The target is FliJ from Motiliproteus, a protein of the flagellar export machinery, and the binder is an 83-residue minibinder.

Target sequence: MKRSKRLRPVQHLAERRRKEAEQQLGAAQQQLLAEQQKLVQLEQYLADYQQSLLQTGRDGVAIDQLQRLQSFKHRLLDALAQQRRQIEFCRQLLDRAKQTWHQASGRERAMESLIDRAAQQEARDEEKLLQKQIDELAQSRRSRPRVDG
Starting binder: DEEVEKFQNELEFILDQIDAIQEKWIKSGGKDKKETPEALELYIKKMMKLLGVDDNSSEEDLEDAAEAGQILLDSFLKSPESQ

Predicted starting complex, target first:
Amino acid sequence: MKRSKRLRPVQHLAERRRKEAEQQLGAAQQQLLAEQQKLVQLEQYLADYQQSLLQTGRDGVAIDQLQRLQSFKHRLLDALAQQRRQIEFCRQLLDRAKQTWHQASGRERAMESLIDRAAQQEARDEEKLLQKQIDELAQSRRSRPRVDG
Amino acid sequence: DEEVEKFQNELEFILDQIDAIQEKWIKSGGKDKKETPEALELYIKKMMKLLGVDDNSSEEDLEDAAEAGQILLDSFLKSPESQ
């Protein structure tokens, strides 16, 4: 069996691994987008809450109510900080998925190139054999005895 | 793309070793039922590791590599009379 044909199962495995890496890359991109959208929502909540807190302070509220509002603001700031760390983690995962995809894509391309080179050499060997057979047939026609006169 | 070139060189080395083992097996008429299959399995495993499949891979990846490896092994160990 010729090398180019024998490598087909390995070529298929390399292709499958590249496709799996693409799927993981797409999932990492979608997760990062989702976490960025959550950050936008939290930033809007904080902005709305700060506006409400400013108005409440002007209306002269009880001190224990003001303390509860300030405590909630601190929890929102903590949630924002946590969300920013989550986004950084997702960016690191995305970078790893990109590296994995580059490796898988490179291996798939290298396998295809190796198979193509093998197939080209096999085709050249077949062409040499065919040309040799044609030359031998042409020489046989010149060497063949004539039968009639 | 030095990484791609290293991959191709290692793969070609593995394939050349497999070709040598198969040639020896064919010359022997397929008589070595143990040592030759074990040597082929070793190089096929190295090839799968070169593609990124090792003992830490998912069960699905291991099954895919095993399937491809078995197809290769069967192709190498076909009877000399059928080749």

The site is a two-part helical surface on the target. One part runs from M1 to E20, the other from G106 to R117. Arginines crowd it (R3, R6, R16, R17, R107, R109, R117), with greasy ground between them at L7, P9, V10, L13, A110, M111 and L114. E20 is its only acid. Binder helix 1 reaches both parts, while helices 2 and 3 mostly face the first. Structures and binding effects alike are computed by a model; nothing here has been measured. Each design below is compared with the incumbent, the best design so far.

Q: Explain what Q8A on helix 1 and L72F on helix 3 do to the binding of the binder.

A: They are predicted to leave binding about unchanged, so the incumbent stays. The Q8 side chain hydrogen-bonds to the backbone of target A110 and packs there; A8 only grazes it. L72 packs on target R6 and V10, F72 on R6 and L7. Perhaps one greasy contact simply replaces another at position 72.

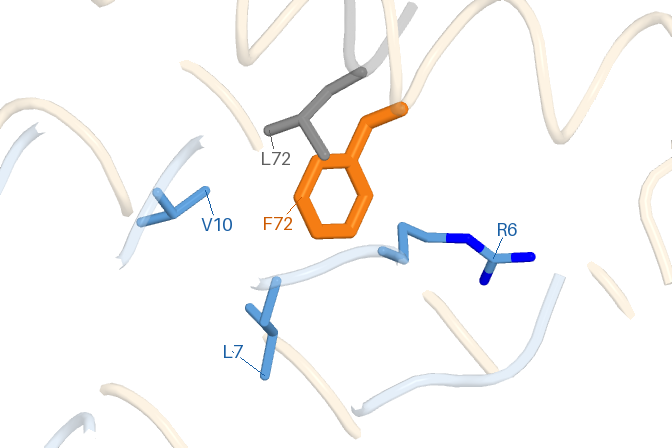
L72F with target residues R6, L7 and V10; old side chain gray, new one orange, target blue. Here and below, any dashes link polar atoms that lie close in one sampled model; only those that persist from model to model count as bonds in the text.

Q: Could you give me your best estimate of whether M47F, D64A and L72F together strengthen, weaken or preserve binding to the target?

A: They weaken it, by this estimate, and the incumbent stays. F47 still packs on target V10, as M47 does. D64 has a salt bridge with R16 that A64 cannot make, and F72 keeps only a slight touch on R6. Binder V53 and A68 also lose their packing on R17 and P9, while D19 gains a salt bridge with R6. The thinner packing may explain the drop, but no single edit can be blamed.

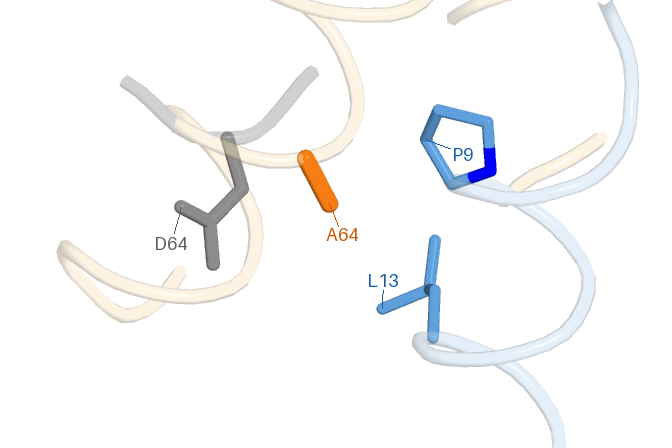
D64A near target residues P9 and L13, with the old binder laid onto the new pose.

Q: Would ordering L15T on helix 1 with D61Y on helix 3 give me a better binder than the incumbent?

A: No, a worse binder is predicted, so neither edit is kept. L15 packs on target R3 and L7; T15 holds only R3. D61 has a salt bridge with R17, though it sits near the like charge of E20. Y61 packs on L13 and R17 instead. Losing the negative charge opposite R17 is a likely cost, but L15T may share the blame.

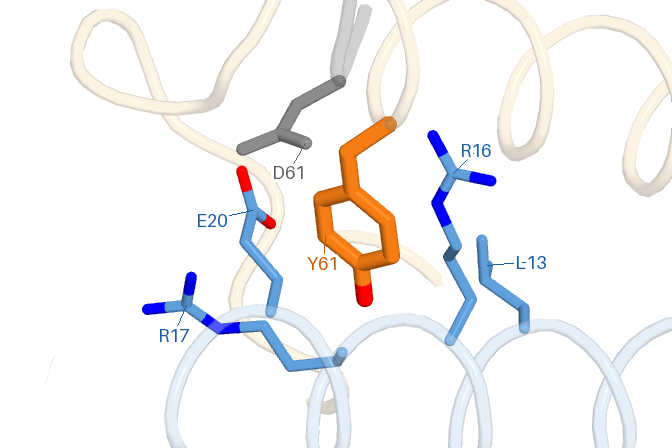
D61Y with target residues L13, R16, R17 and E20.

Q: Explain what M47L and D61E do to the binding of the binder.

A: They are predicted to impair binding, and the incumbent stands. Yet L47 packs on target V10 just as M47 does, and E61 keeps the salt bridge with R17 while also packing on it. The one listed loss is binder V4's contact with G106. These contacts don't explain the result.

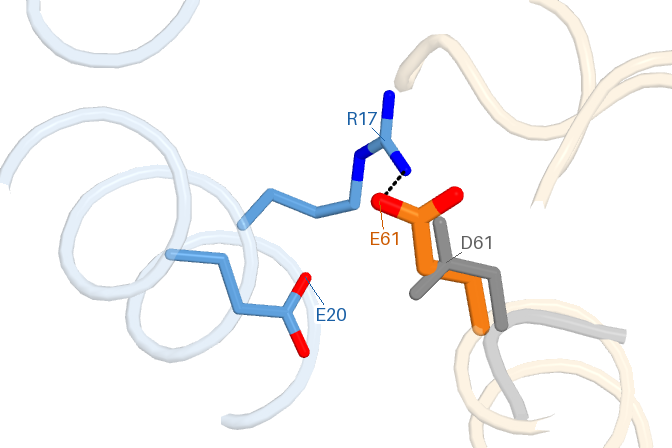
D61E with target residues R17 and E20.

Q: Could you give me your best estimate of whether D19E on helix 1 and Y43E on helix 2 strengthen, weaken or preserve binding?

A: They strengthen it, by this estimate, and both edits carry forward into a new incumbent. E19 keeps D19's salt bridge with target R3, so the longer acid still suits that arginine. Position 43 has no steady target contact before or after. Binder Q8 gains packing on L114 and A68 on L13, while V4 loses G106 and Q22 loses its hydrogen bond to R6. The contacts are mixed, and neither edit can be credited alone.

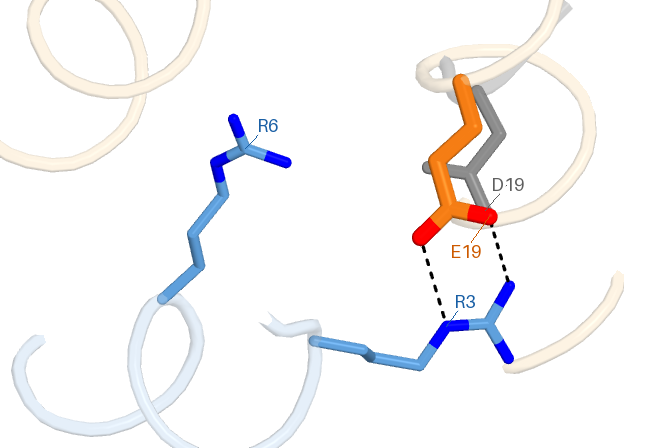
D19E with target residues R3 and R6.

Q: Would ordering L11R, E19M and Q22E, all on helix 1, give me a better binder than I have now?

A: No, a far worse binder is predicted, and the incumbent stays. The model can't place this design reliably, so its new contacts can't be read. In the incumbent, L11 packs on target M111 and L114, and E19 has its salt bridge with R3. R11 would bring positive charge to a greasy patch on an arginine-rich surface, a likely problem, though E19M also removes a useful charge.

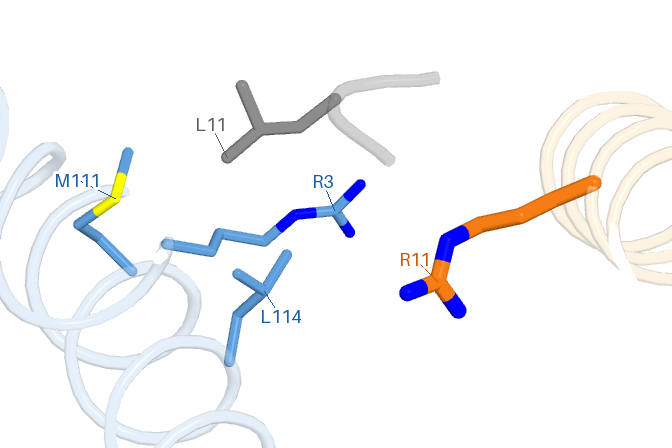
L11R with target residues R3, M111 and L114, the variant laid onto the earlier design's pose.

Q: Explain what Q8A, F13E and I71E do to the binding of the binder.

A: They are predicted to leave binding about the same, so the incumbent is unchanged. A8 keeps packing on target A110 but gives up Q8's hydrogen bond and its contact with L114. Position 13 has no steady target contact either way, and E71 packs on P9 as I71 does. Binder F7 loses R107, A110 and M111, while E5 gains a hydrogen bond to S113 and a salt bridge with R117. Those gains may offset the losses.

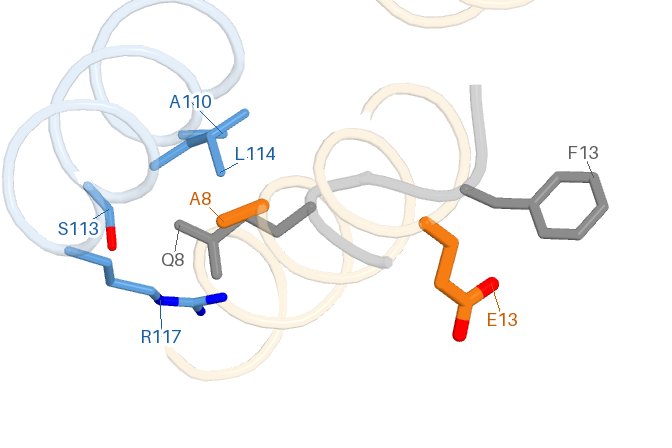
Q8A and F13E with target residues A110, S113, L114 and R117.

Q: Could you give me your best estimate of whether Q8H, L51F and G52E strengthen, weaken or preserve binding?

A: They weaken it greatly, by this estimate, and none is kept. H8 still packs on target A110 and gains a hydrogen bond to R117. F51 packs on V10, L13 and A14. But the backbones of L51 and G52 both hydrogen-bond to R17 in the incumbent, and both bonds go; E52's backbone bonds to R107 instead. The bulkier residues at 51 and 52 may disturb that pairing, though the three edits can't be separated.

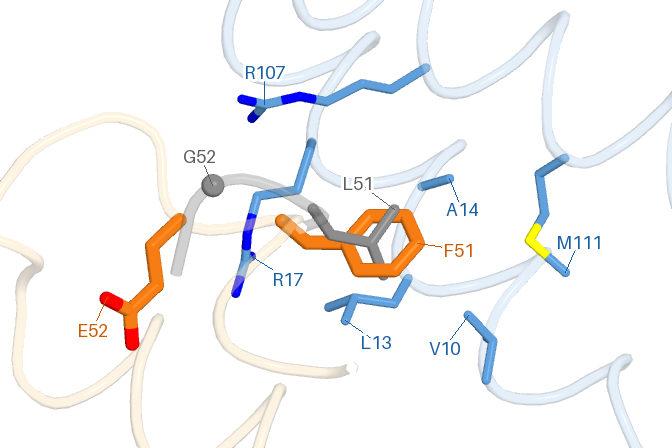
L51F and G52E with target residues V10, L13, A14, R17, R107 and M111.

Q: Would ordering Q8A with M47F give me a better binder than I have now?

A: No, an equivalent binder is predicted, and the incumbent stays. A8 again keeps only the packing on target A110. F47 leaves V10 for L7, M111 and L114, another greasy setting that an aromatic ring can plausibly share. Binder E5 gains S113 and R117, as F7 loses R107, A110 and M111.

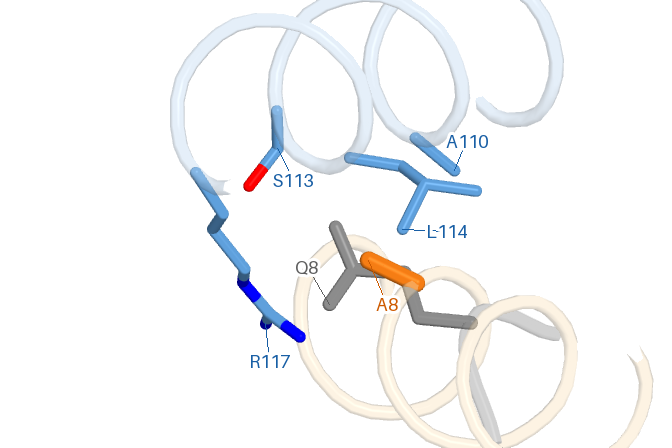
Q8A with target residues A110, S113, L114 and R117.

Q: Explain what F7I, Q8A and L15V, all on helix 1, do to the binding of the binder.

A: They are predicted to enhance binding, and all three carry forward into a new incumbent. I7 keeps F7's packing on target A110 but drops R107 and M111. A8 also stays on A110, and V15 still packs on R3 and L7. Binder V4 gains G106 and R109, and N9 gains a hydrogen bond to R117; L11 loses L114. Smaller side chains may let the helix settle better. Q8A changed little in earlier company, but the credit still belongs to the set.

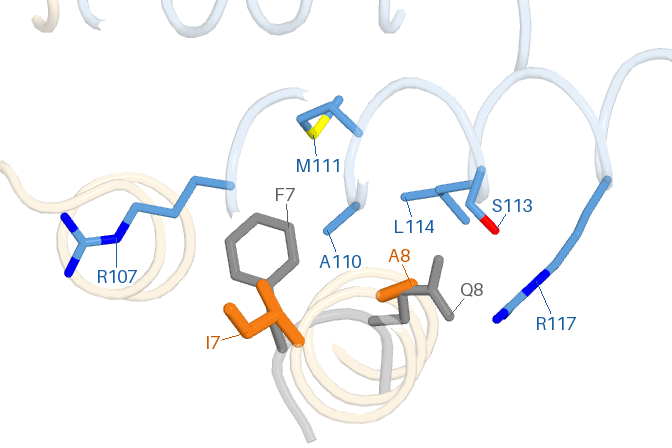
Q8A and F7I with target residues R107, A110, M111, S113, L114 and R117.

Q: Could you give me your best estimate of whether V15W, A68D and F76Q strengthen, weaken or preserve binding?

A: They weaken it greatly, by this estimate, and the incumbent stays. The predicted pose is too uncertain to read new contacts. In the incumbent, V15 packs on target R3 and L7, A68 on P9 and L13, and F76 on R6. Tryptophan is much larger than valine and may not fit, but the other two edits could matter as much.

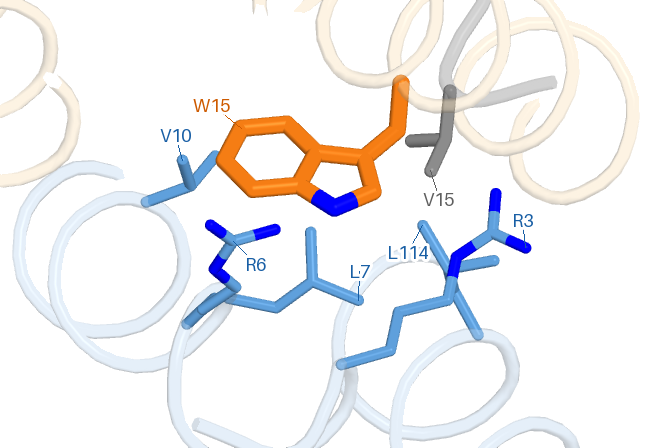
V15W with target residues R3, R6, L7, V10 and L114.

Q: Would ordering N9D, I71E and S79D give me a better binder than the incumbent?

A: No, an equivalent binder is predicted, so nothing changes. D9 turns N9's hydrogen bond with target R117 into a salt bridge, and E71 still packs on P9. S79 reaches R6 with its side chain, D79 with its backbone. Binder S82 gains hydrogen bonds to M1, while V4 loses G106. R117 already pairs with binder E12, so another acid there may add little.

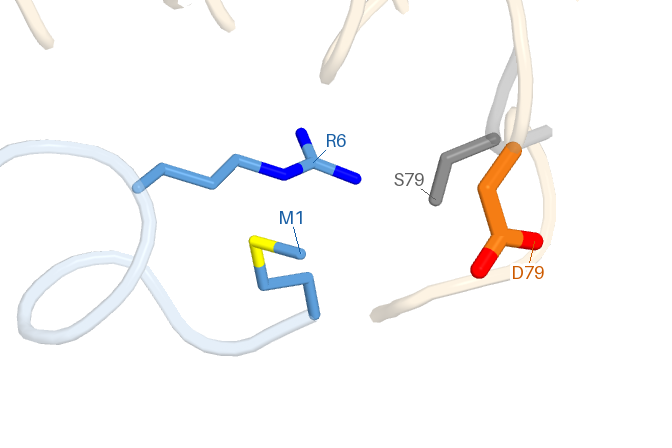
S79D with target residues M1 and R6.

Q: Explain what V4P on helix 1 and D64A on helix 3 do to the binding of the binder.

A: They are predicted to leave binding about unchanged, and the incumbent stays. P4 keeps V4's packing on target G106 and R109 but loses A110. A64 gives up the salt bridge with R16 and only brushes L13 and R16. That salt bridge may count for little because D64 also sits near the like charge of E20.

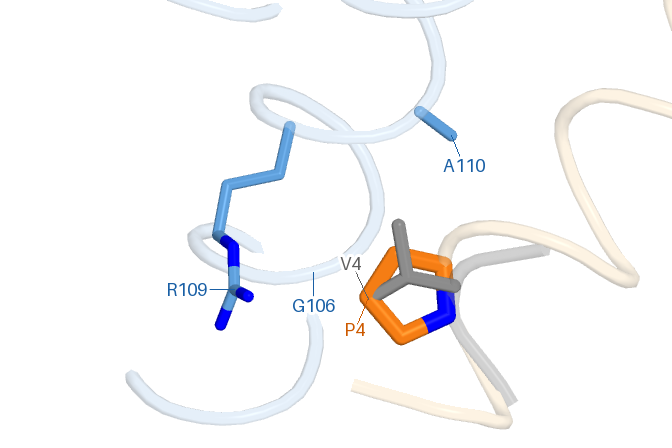
V4P with target residues G106, R109 and A110.

Q: Could you give me your best estimate of whether A8V, E12F and D64N strengthen, weaken or preserve binding?

A: They weaken it greatly, by this estimate, and none is kept. No trustworthy pose emerges for this design. In the incumbent, E12 has salt bridges with target R3 and R117 and packs on L114; phenylalanine has no charge to offer either arginine. That is the likeliest cost, since position 64 has just tolerated losing its charge, but A8V isn't cleared.

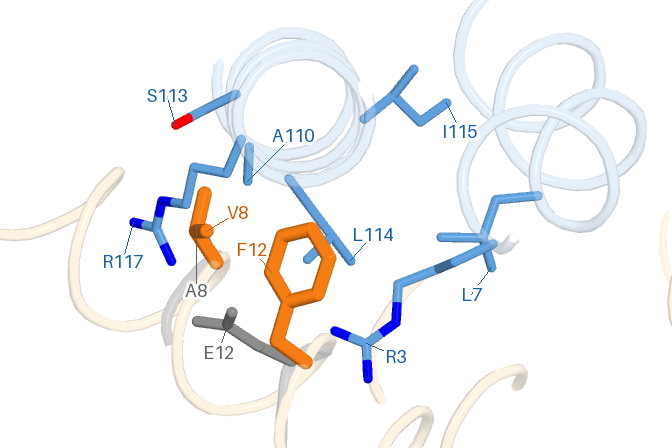
E12F and A8V with target residues R3, L7, A110, S113, L114, I115 and R117, the variant laid onto the earlier design's pose.

Q: Would ordering L11R with D61E give me a better binder than I have now?

A: No, a far worse binder is predicted, and the incumbent stays. Again the pose can't be trusted. L11 packs on target A110 and M111, and D61 has its salt bridge with R17. E61 would keep its charge, so the suspect is R11, whose positive charge suits neither the greasy patch nor its arginine neighbors. The edits remain unseparated.

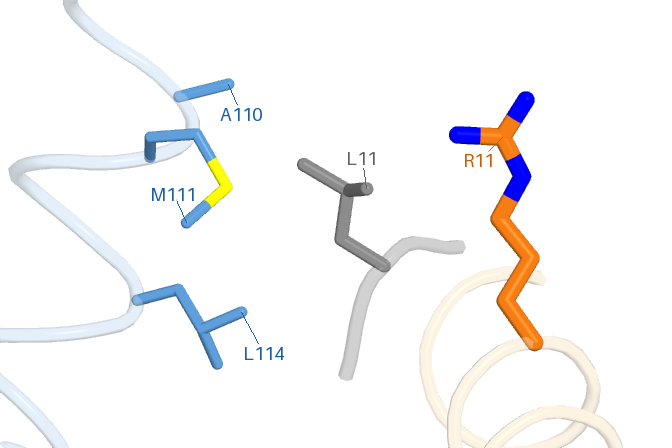
L11R with target residues A110, M111 and L114, the variant laid onto the earlier design's pose.

Q: Explain what V15L, Q22T and M47Q do to the binding of the binder.

A: They are predicted to impair binding severely, and the incumbent stays. The model settles on no reliable pose. V15 packs on target R3 and L7, Q22 makes only slight contact with R6, and M47 packs on V10. V15L merely restores the starting residue, so polar Q47 against greasy V10 is a more likely culprit, though unproven.

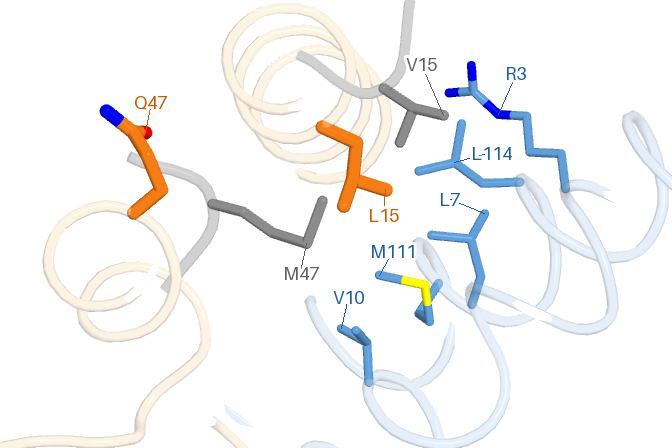
V15L and M47Q with target residues R3, L7, V10, M111 and L114.

Q: Could you give me your best estimate of whether E3A, D16Y and A65L strengthen, weaken or preserve binding?

A: They weaken it greatly, by this estimate, and the incumbent stays. D16 has a salt bridge with target R3; Y16 only packs on it. Position 3 has no steady target contact either way, and L65 loses A65's slight touch on L13. Binder E12 also loses its salt bridge with R3, M48 its packing on L13, and L51 its backbone hydrogen bond to R17. Lost negative charge around R3 is the likely reason.

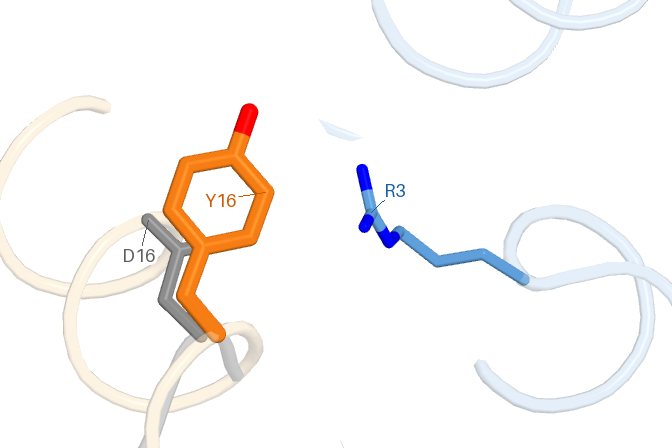
D16Y with target residue R3.

Q: Would ordering N9D with L72F give me a better binder than the incumbent?

A: No, an equivalent binder is predicted, and neither edit is kept. D9 again trades a hydrogen bond with target R117 for a salt bridge. F72 packs on R6 and L7, where L72 has only R6, and its backbone hydrogen-bonds to R6. V15 loses L7, which may cancel the gain.

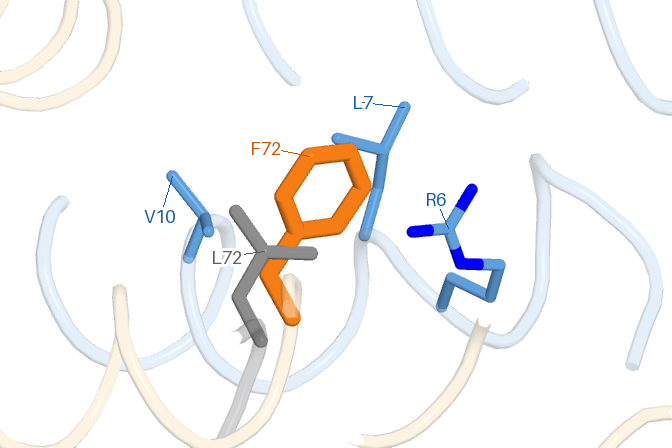
L72F with target residues R6, L7 and V10.

The best design overall is therefore the starting binder with F7I, Q8A, L15V, D19E and Y43E, predicted to bind far better than the start.

Final binder: DEEVEKIANELEFIVDQIEAIQEKWIKSGGKDKKETPEALELEIKKMMKLLGVDDNSSEEDLEDAAEAGQILLDSFLKSPESQ

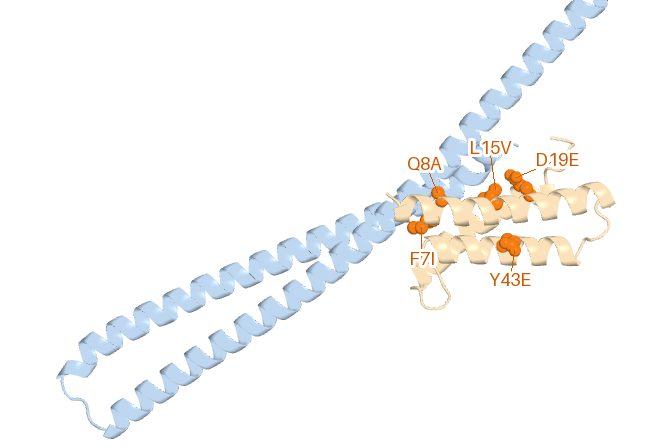
The whole final complex, target pale blue and binder pale orange, with side chains that differ from the start as orange spheres.

Q: So what does this target want from a binder?

A: The predictions favor acids facing its arginines. On helix 1, E12, D16 and E19 gather around R3, and E12 and E5 also reach R117. On helix 3, D61 pairs with R17. Swapping E12 or D16 for an aromatic came with large predicted losses, always alongside other edits. D64 looks less essential: D64A is roughly neutral beside V4P.

Between the charges, the favored side chains are greasy and fitted in size. L11 covers A110 and M111, and L11R sits in two designs predicted far worse. I7, A8 and V15 are compact and came in together with a predicted gain; tryptophan at 15 belongs to a failing set. M47 lies on V10, where phenylalanine can be tolerated and glutamine is suspect. Position 72 takes leucine or phenylalanine, and position 71 accepts even glutamate beside P9.

Keep the turn at L51 and G52, whose backbones hold R17. Above all, avoid adding positive charge to this arginine-rich surface, removing the acids near R3, or forcing bulk into helix 1. Most edits were tried in company, so these are leanings, not proofs.